# Editing a minibinder against an Acinetobacter Fels-1 prophage-like protein

The target was a Fels-1 Prophage Protein-like family protein from Acinetobacter, or possibly one domain of it: MLSSAVIAKTSSSVYSPAKGVICDKYICADKKGVSKKLTAKYLGTYKANKAFSQGDFDKSAFTLSNGVFCDTKTKLCHVDRYFENGHRSKIDRTTTDRLFKNK

The starting design was an 82-residue minibinder: SLKEYERLLRKALKKAIKKAKDPDIREQLERAFRFLEERGYRRFFEIVEKRGVSRRKAFLKMKKFLDSGNYEAFIVYFPNIQ

Predicted starting complex, target first:
Amino acid sequence: MLSSAVIAKTSSSVYSPAKGVICDKYICADKKGVSKKLTAKYLGTYKANKAFSQGDFDKSAFTLSNGVFCDTKTKLCHVDRYFENGHRSKIDRTTTDRLFKNK
Amino acid sequence: SLKEYERLLRKALKKAIKKAKDPDIREQLERAFRFLEERGYRRFFEIVEKRGVSRRKAFLKMKKFLDSGNYEAFIVYFPNIQ
């Protein structure tokens, strides 16, 4: 059973079930982006089928349910999907390292 | 029209929040509802179009997910078209 600490900013749990893989409660991703296959593997085929039914969203630049935004082209994750004064928000080093620096 | 998308999406979200049985799903739907009310529906759809997703397509998919009870699809789709 995977538990997460509730963060004061109401983020959902995000965890790494394997090296190079990041999941929240609804999707999993690796360095190549959001993956239905990984989502099925770690969250189950039922959840994967529900989440990916007819969803044509960008799987290479994506937002986790805790608000962290990841971009496979820059290989960086940021704490917030929104821009601040024309710039990306602060790098989320933990998520960046887990997703892009390990194989 | 945009006012009609706003009315219908607001109604569908309110209904979905009432029907959702899983508290985590309900919380995510409530977050989406608050985001839309605070940012405004016009500005939301402007951002969606800037990402290259048609306003009509985004509305129809979101409404379809909410109406059909596929809240997981909505929860994944909503933040990832912005």

All structures and binding effects here were predicted by computation, not measured.

At the start, the binder's fifth helix lay across target strand residues Y26, I27, F62 and T63, helix residue K50 and loop residue F57. The binder's tail reached the target loop carrying R81 and Y82, and its second helix touched target K25 and Y82. Each step edited the best design so far, called the parent, and only improvements were carried forward.

## Step 1: D24Q and I75M

Relative to the parent, D24Q and I75M weakened the predicted association. Binder D24 had rested against target K25, and binder I75 against target Y26. The edited binder could not be placed reliably, so there were no new contacts to explain the loss.

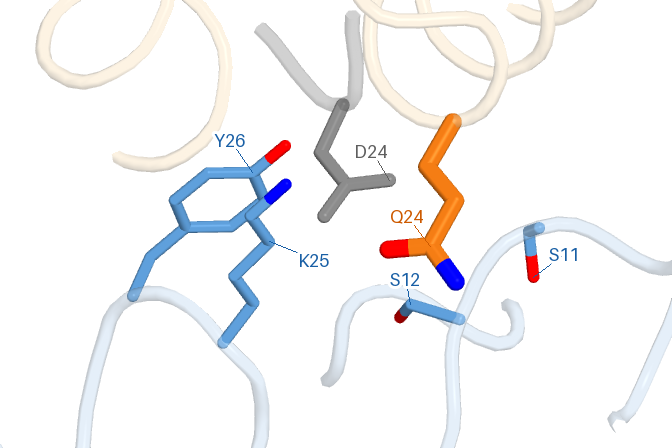
D24Q near target S11, S12, K25 and Y26, with the old side chain gray, the new one orange and target residues blue. In every panel, a dashed line is a polar contact in that particular model; the text counts only contacts that most of the models share.

## Step 2: I25D

For I25D, the predicted change in binding was an increase. In the binder's second helix, isoleucine had only grazed target Y26. Aspartate hydrogen-bonded to that tyrosine through both backbone and side chain, probably turning a loose contact into a polar anchor. This design became the parent.

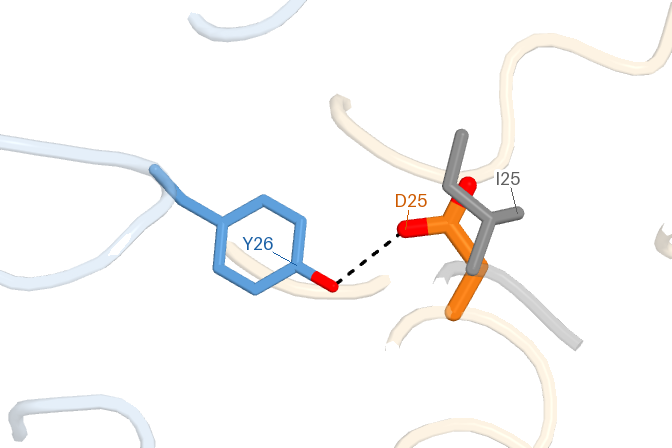
I25D beside target Y26.

## Step 3: E72I and N80Q

Under E72I and N80Q, the modelled interface became far stronger. Position 72, in the binder's fifth helix, gave up a salt bridge to target K50 and nestled against target Y26, K47, K50 and A51. A ring, a methyl group and lysine's carbon stems plausibly suited a nonpolar partner.

Further along, Q80 kept its contact with target F57 and hydrogen bond to the target T63 backbone, left target F62, and bonded through its own backbone to target R81. Contacts shifted elsewhere too, and neither edit could be credited alone. Both were kept.

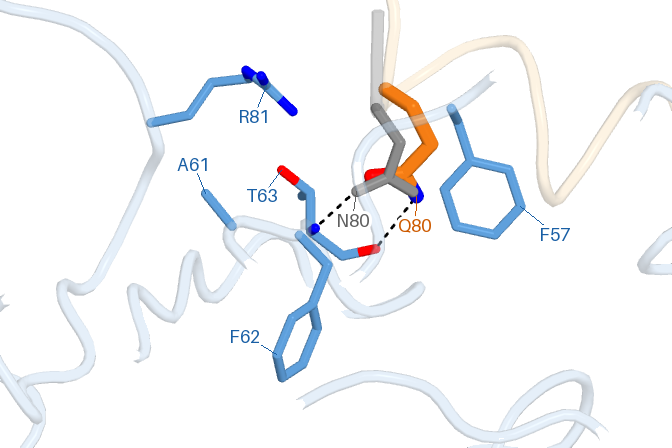
N80Q among target F57, F62, T63 and R81.

## Step 4: A73G and P79L

The binder was changed by A73G and P79L, and predicted binding was enhanced. Position 73 skimmed target K50 and S53 before and after. Leucine at 79 retained proline's contacts with target T63 and R81 and also reached target S65. That wider coverage may have helped, although the edits were not separated, and binder K57 and K61 lost salt bridges to target D56. Both edits joined the parent.

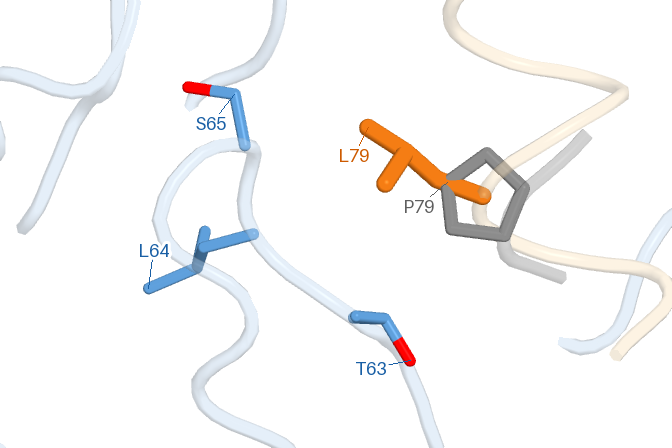
P79L alongside target T63, L64 and S65.

## Step 5: R51Y

Compared with the parent, R51Y left the predicted association about the same. The arginine, in the binder's third helix, had sat near the similarly charged target R81. Tyrosine lay against target R81, Y82 and F83 and hydrogen-bonded to the F83 backbone. Binder L79 and Q82 lost hydrogen bonds to the same loop, perhaps cancelling the benefit.

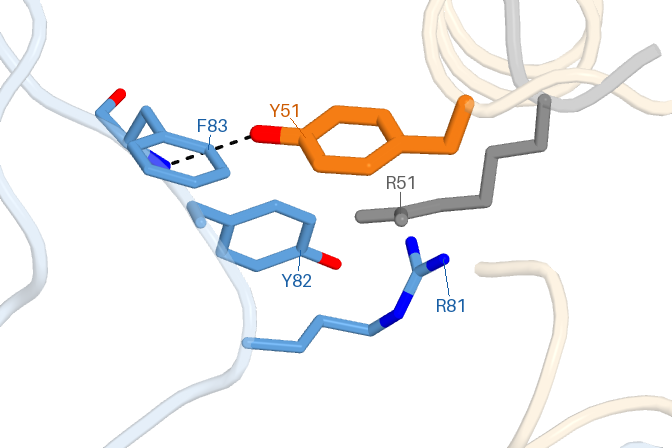
R51Y near target R81, Y82 and F83.

## Step 6: Q28E

The computed effect of Q28E on binding was a decrease. From the binder's second helix, glutamine had hydrogen-bonded to target S11, S12 and the S65 backbone. Glutamate traded these for a salt bridge with target K25. Its charged side chain cannot donate hydrogen bonds, which may explain the poor exchange.

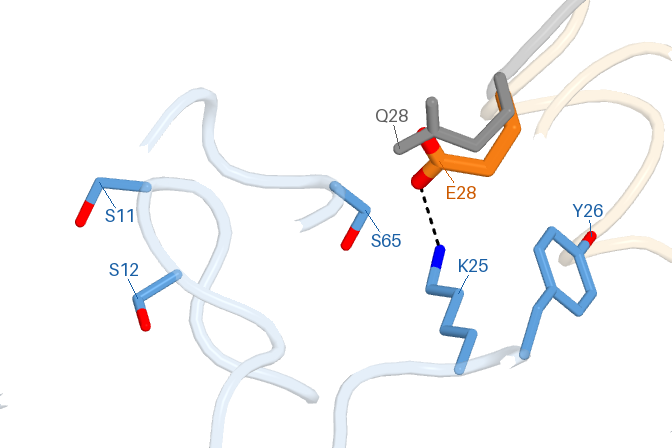
Q28E among target S11, S12, K25, Y26 and S65.

## Step 7: K19E and F35Y

With K19E and F35Y, the predicted interface became neither clearly stronger nor weaker. Binder position 19, in the first helix, made no lasting contact either way. Y35 stayed against target Y82 and added a hydrogen bond to it, while bonds from binder Q28 to target S12 and binder Q80 to target R81 disappeared.

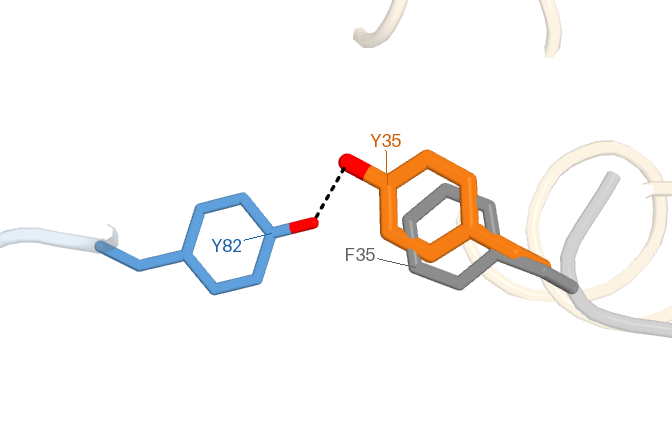
F35Y beside target Y82.

## Step 8: D24L and I72Y

The binder received D24L and I72Y, and a large predicted impairment followed. L24 lacked aspartate's salt bridge to target K25 and backbone hydrogen bond to target Y26, and binder D25 also lost its backbone bond to Y26. Y72 occupied isoleucine's patch and bonded to the target Y26 backbone. Its bulk may have disturbed the fit around Y26, but either edit could have been responsible.

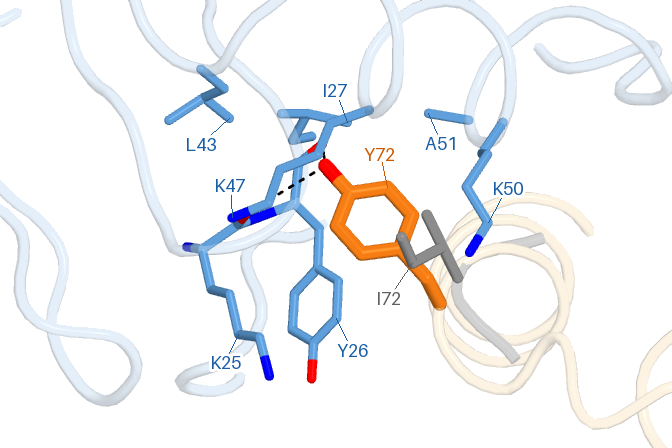
I72Y among target Y26, K47, K50 and A51.

## Step 9: R39E and Q82F

Relative to the parent, R39E and Q82F weakened the modelled association. Binder position 39 stayed peripheral, brushing target S3 instead of Y82. At the binder's tail, F82 kept the backbone bond to target R81 but could only lean on target Y82, where glutamine had hydrogen-bonded. That loss, or the charge reversal at 39, may have been the cost.

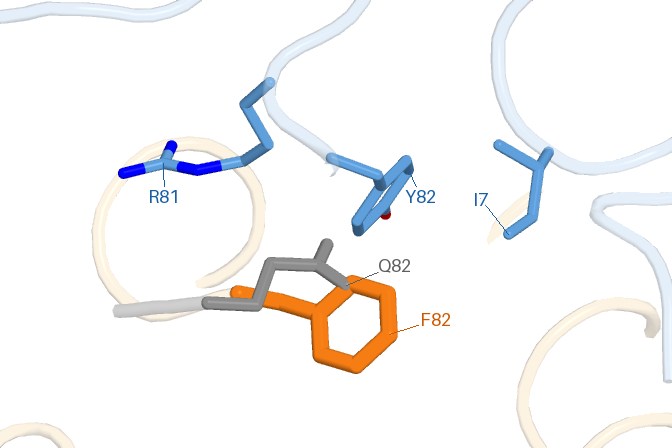
Q82F near target I7, R81 and Y82.

## Step 10: L79R and Q80N

For L79R with Q80N, the predicted change in binding was a decrease. R79 gained a salt bridge to the target's own D24 and a hydrogen bond to its T63 backbone, but lost leucine's snug contact with target T63 and S65. The shorter N80 retained only target F57. Asparagine had bonded to target T63 in the starting design, so length alone seemed an incomplete explanation.

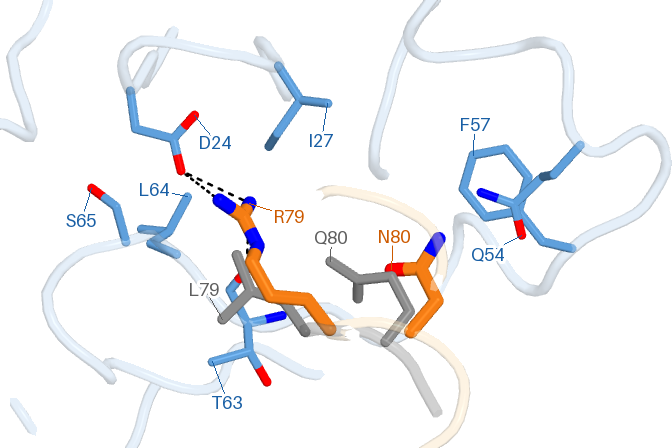
L79R and Q80N near target D24, F57, T63 and S65.

## Step 11: Q28Y and L79N

Under Q28Y and L79N, the computed interface became weaker. Y28 found a hydrogen bond to target S13 but abandoned glutamine's bonds to target S11, S12 and S65. N79 kept the backbone bond to target R81 while losing contact with target T63 and S65. Either loss could have mattered.

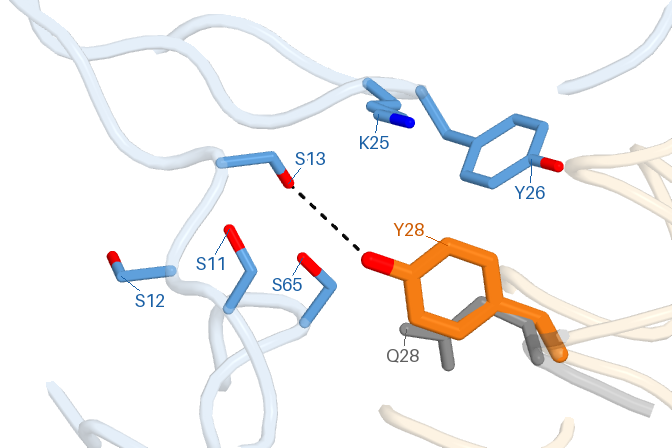
Q28Y among target S11, S12, S13, Y26 and S65.

## Step 12: G73R

The binder was changed by G73R, and predicted binding was impaired. Glycine had scarcely met target K50 and S53. Arginine hydrogen-bonded to S53, which lost its bond to binder N70, and brought a positive charge up against K50. Repulsion and crowding were both plausible causes.

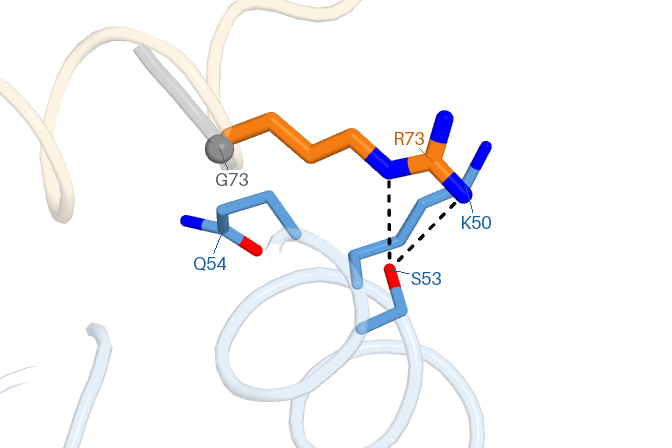
G73R near target K50, S53 and Q54.

## Step 13: E27H

Against the parent, E27H did not appreciably alter the predicted association. Binder E27 had touched target S11 and hydrogen-bonded to its backbone, whereas histidine made no persistent contact. Those interactions appeared dispensable.

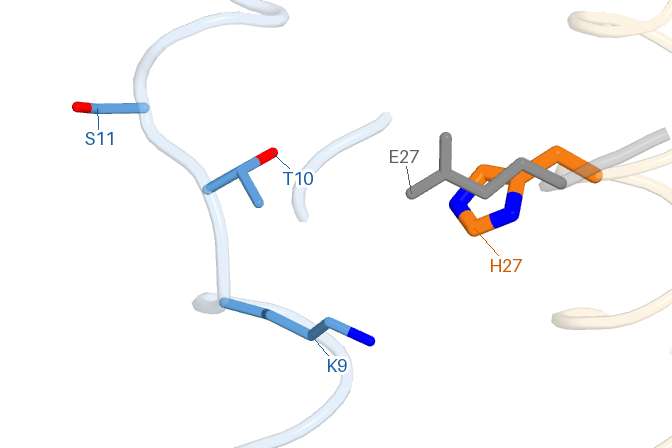
E27H near target K9, T10 and S11.

## Step 14: D24T

The computed change in binding for D24T was essentially none. Threonine lost the salt bridge to target K25 but stayed against target S11 and K25 and preserved the backbone hydrogen bond to target Y26. That suggested backbone placement mattered more here than charge.

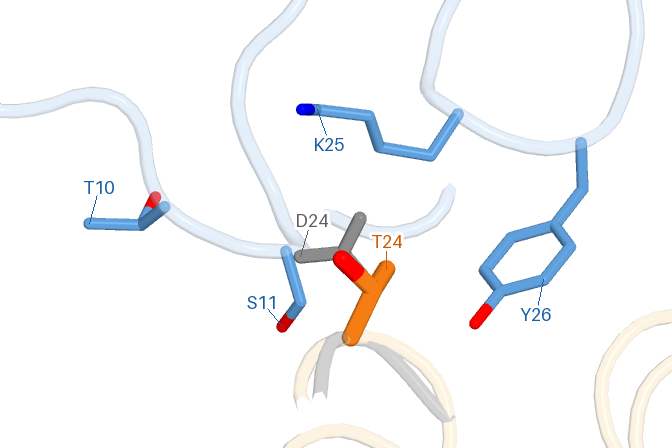
D24T beside target S11, K25 and Y26.

## Step 15: E27Y and L79E

With E27Y and L79E, the modelled interface stayed about as strong. Y27 lay along target I7, A8 and S11. E79 kept touching target T63, left target S65, and replaced its backbone bond to target R81 with a salt bridge. Gains and losses may have balanced, and the parent remained unchanged.

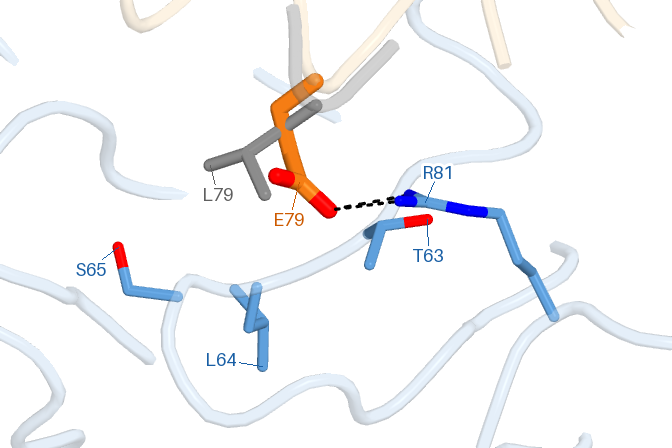
L79E near target T63, S65 and R81.

## Step 16: Q28D

The binder received Q28D, and predicted binding fell sharply. Like glutamate, aspartate paired with target K25 and lost the hydrogen bonds to target S11, S12 and S65. It also bonded to target Y26, while binder D24 and D25 lost their hydrogen bonds to that residue. Disrupting this neighbouring anchor may explain the larger penalty.

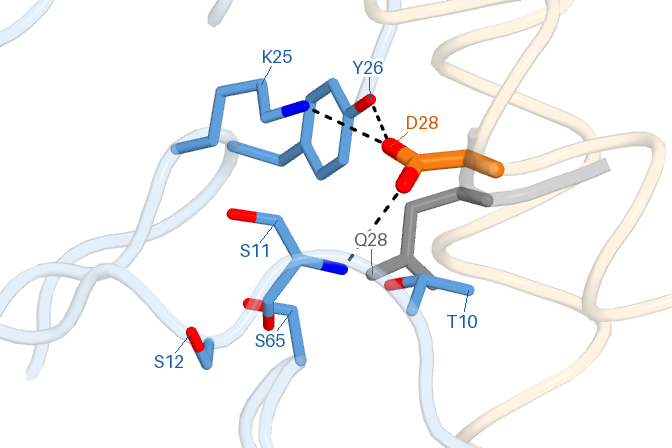
Q28D among target T10, S11, S12, K25, Y26 and S65.

## Step 17: R51Q and Q80E

Relative to the parent, R51Q and Q80E weakened the predicted association. Q51 removed a positive charge near target R81 and hardly touched it. E80 stayed against target F57 but lost the bonds to target T63 and R81. A carboxylate cannot donate to a backbone carbonyl, making Q80E the likelier cause, though it was not tested alone.

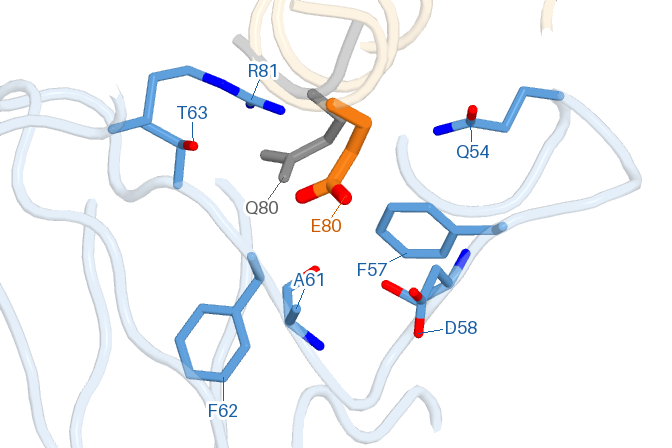
Q80E among target F57, T63 and R81.

## Step 18: R39M and Q80R

For R39M with Q80R, the predicted change in binding was a decrease. M39 settled against target Y82, which arginine had only grazed. R80 remained beside target F57 but hydrogen-bonded to target Q54 in place of T63 and R81. Losing glutamine's arrangement may again have outweighed the new contacts.

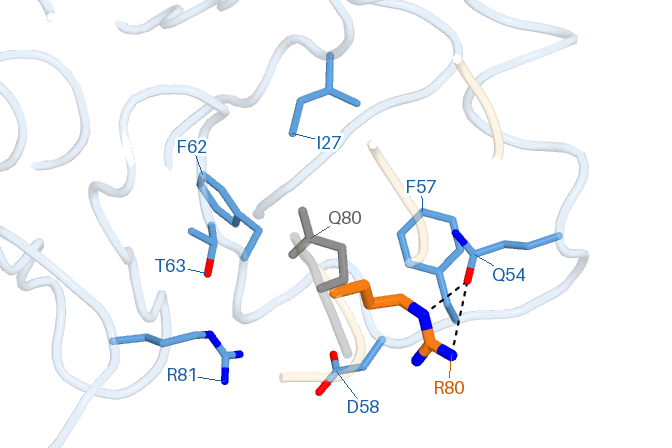
Q80R among target Q54, F57, T63 and R81.

## The best design

The overall best was the design from step 4: SLKEYERLLRKALKKAIKKAKDPDDREQLERAFRFLEERGYRRFFEIVEKRGVSRRKAFLKMKKFLDSGNYIGFIVYFLQIQ

It carried I25D, E72I, A73G, P79L and N80Q. Its interface was modelled confidently, and it was predicted to bind far better than the start.

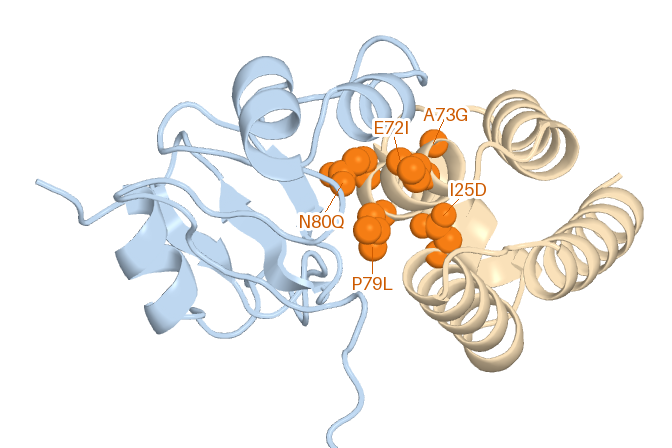
The final complex, with the target pale blue, the binder pale orange and side chains that differ from the start as orange spheres.

## What this target wants

The predictions favored holding target Y26 with both polar and nonpolar contacts. On the binder's second helix, that meant aspartate at 25, a backbone at 24 placed to hydrogen-bond, and glutamine at 28 reaching target S11 and S65. Glutamine's bond to target S12 seemed optional, since several neutral edits lost it. Position 28 tolerated neither acid, and tyrosine there was part of a losing pair.

On the binder's fifth helix, the favored combination was compact, nonpolar isoleucine at 72, glycine at 73, leucine at 79 against target T63, and glutamine at 80 bonding to the T63 backbone. These arrived in pairs, so their individual shares remained uncertain. The predictions argued against arginine at 73 and, from paired edits only, against tyrosine at 72 or a shorter or charged side chain at 80.

Binder positions 27 and 51 were more forgiving, and extra contacts around target Y82 brought no predicted gain. New salt bridges were no guarantee either, especially when they came at the expense of hydrogen bonds to the target's backbone.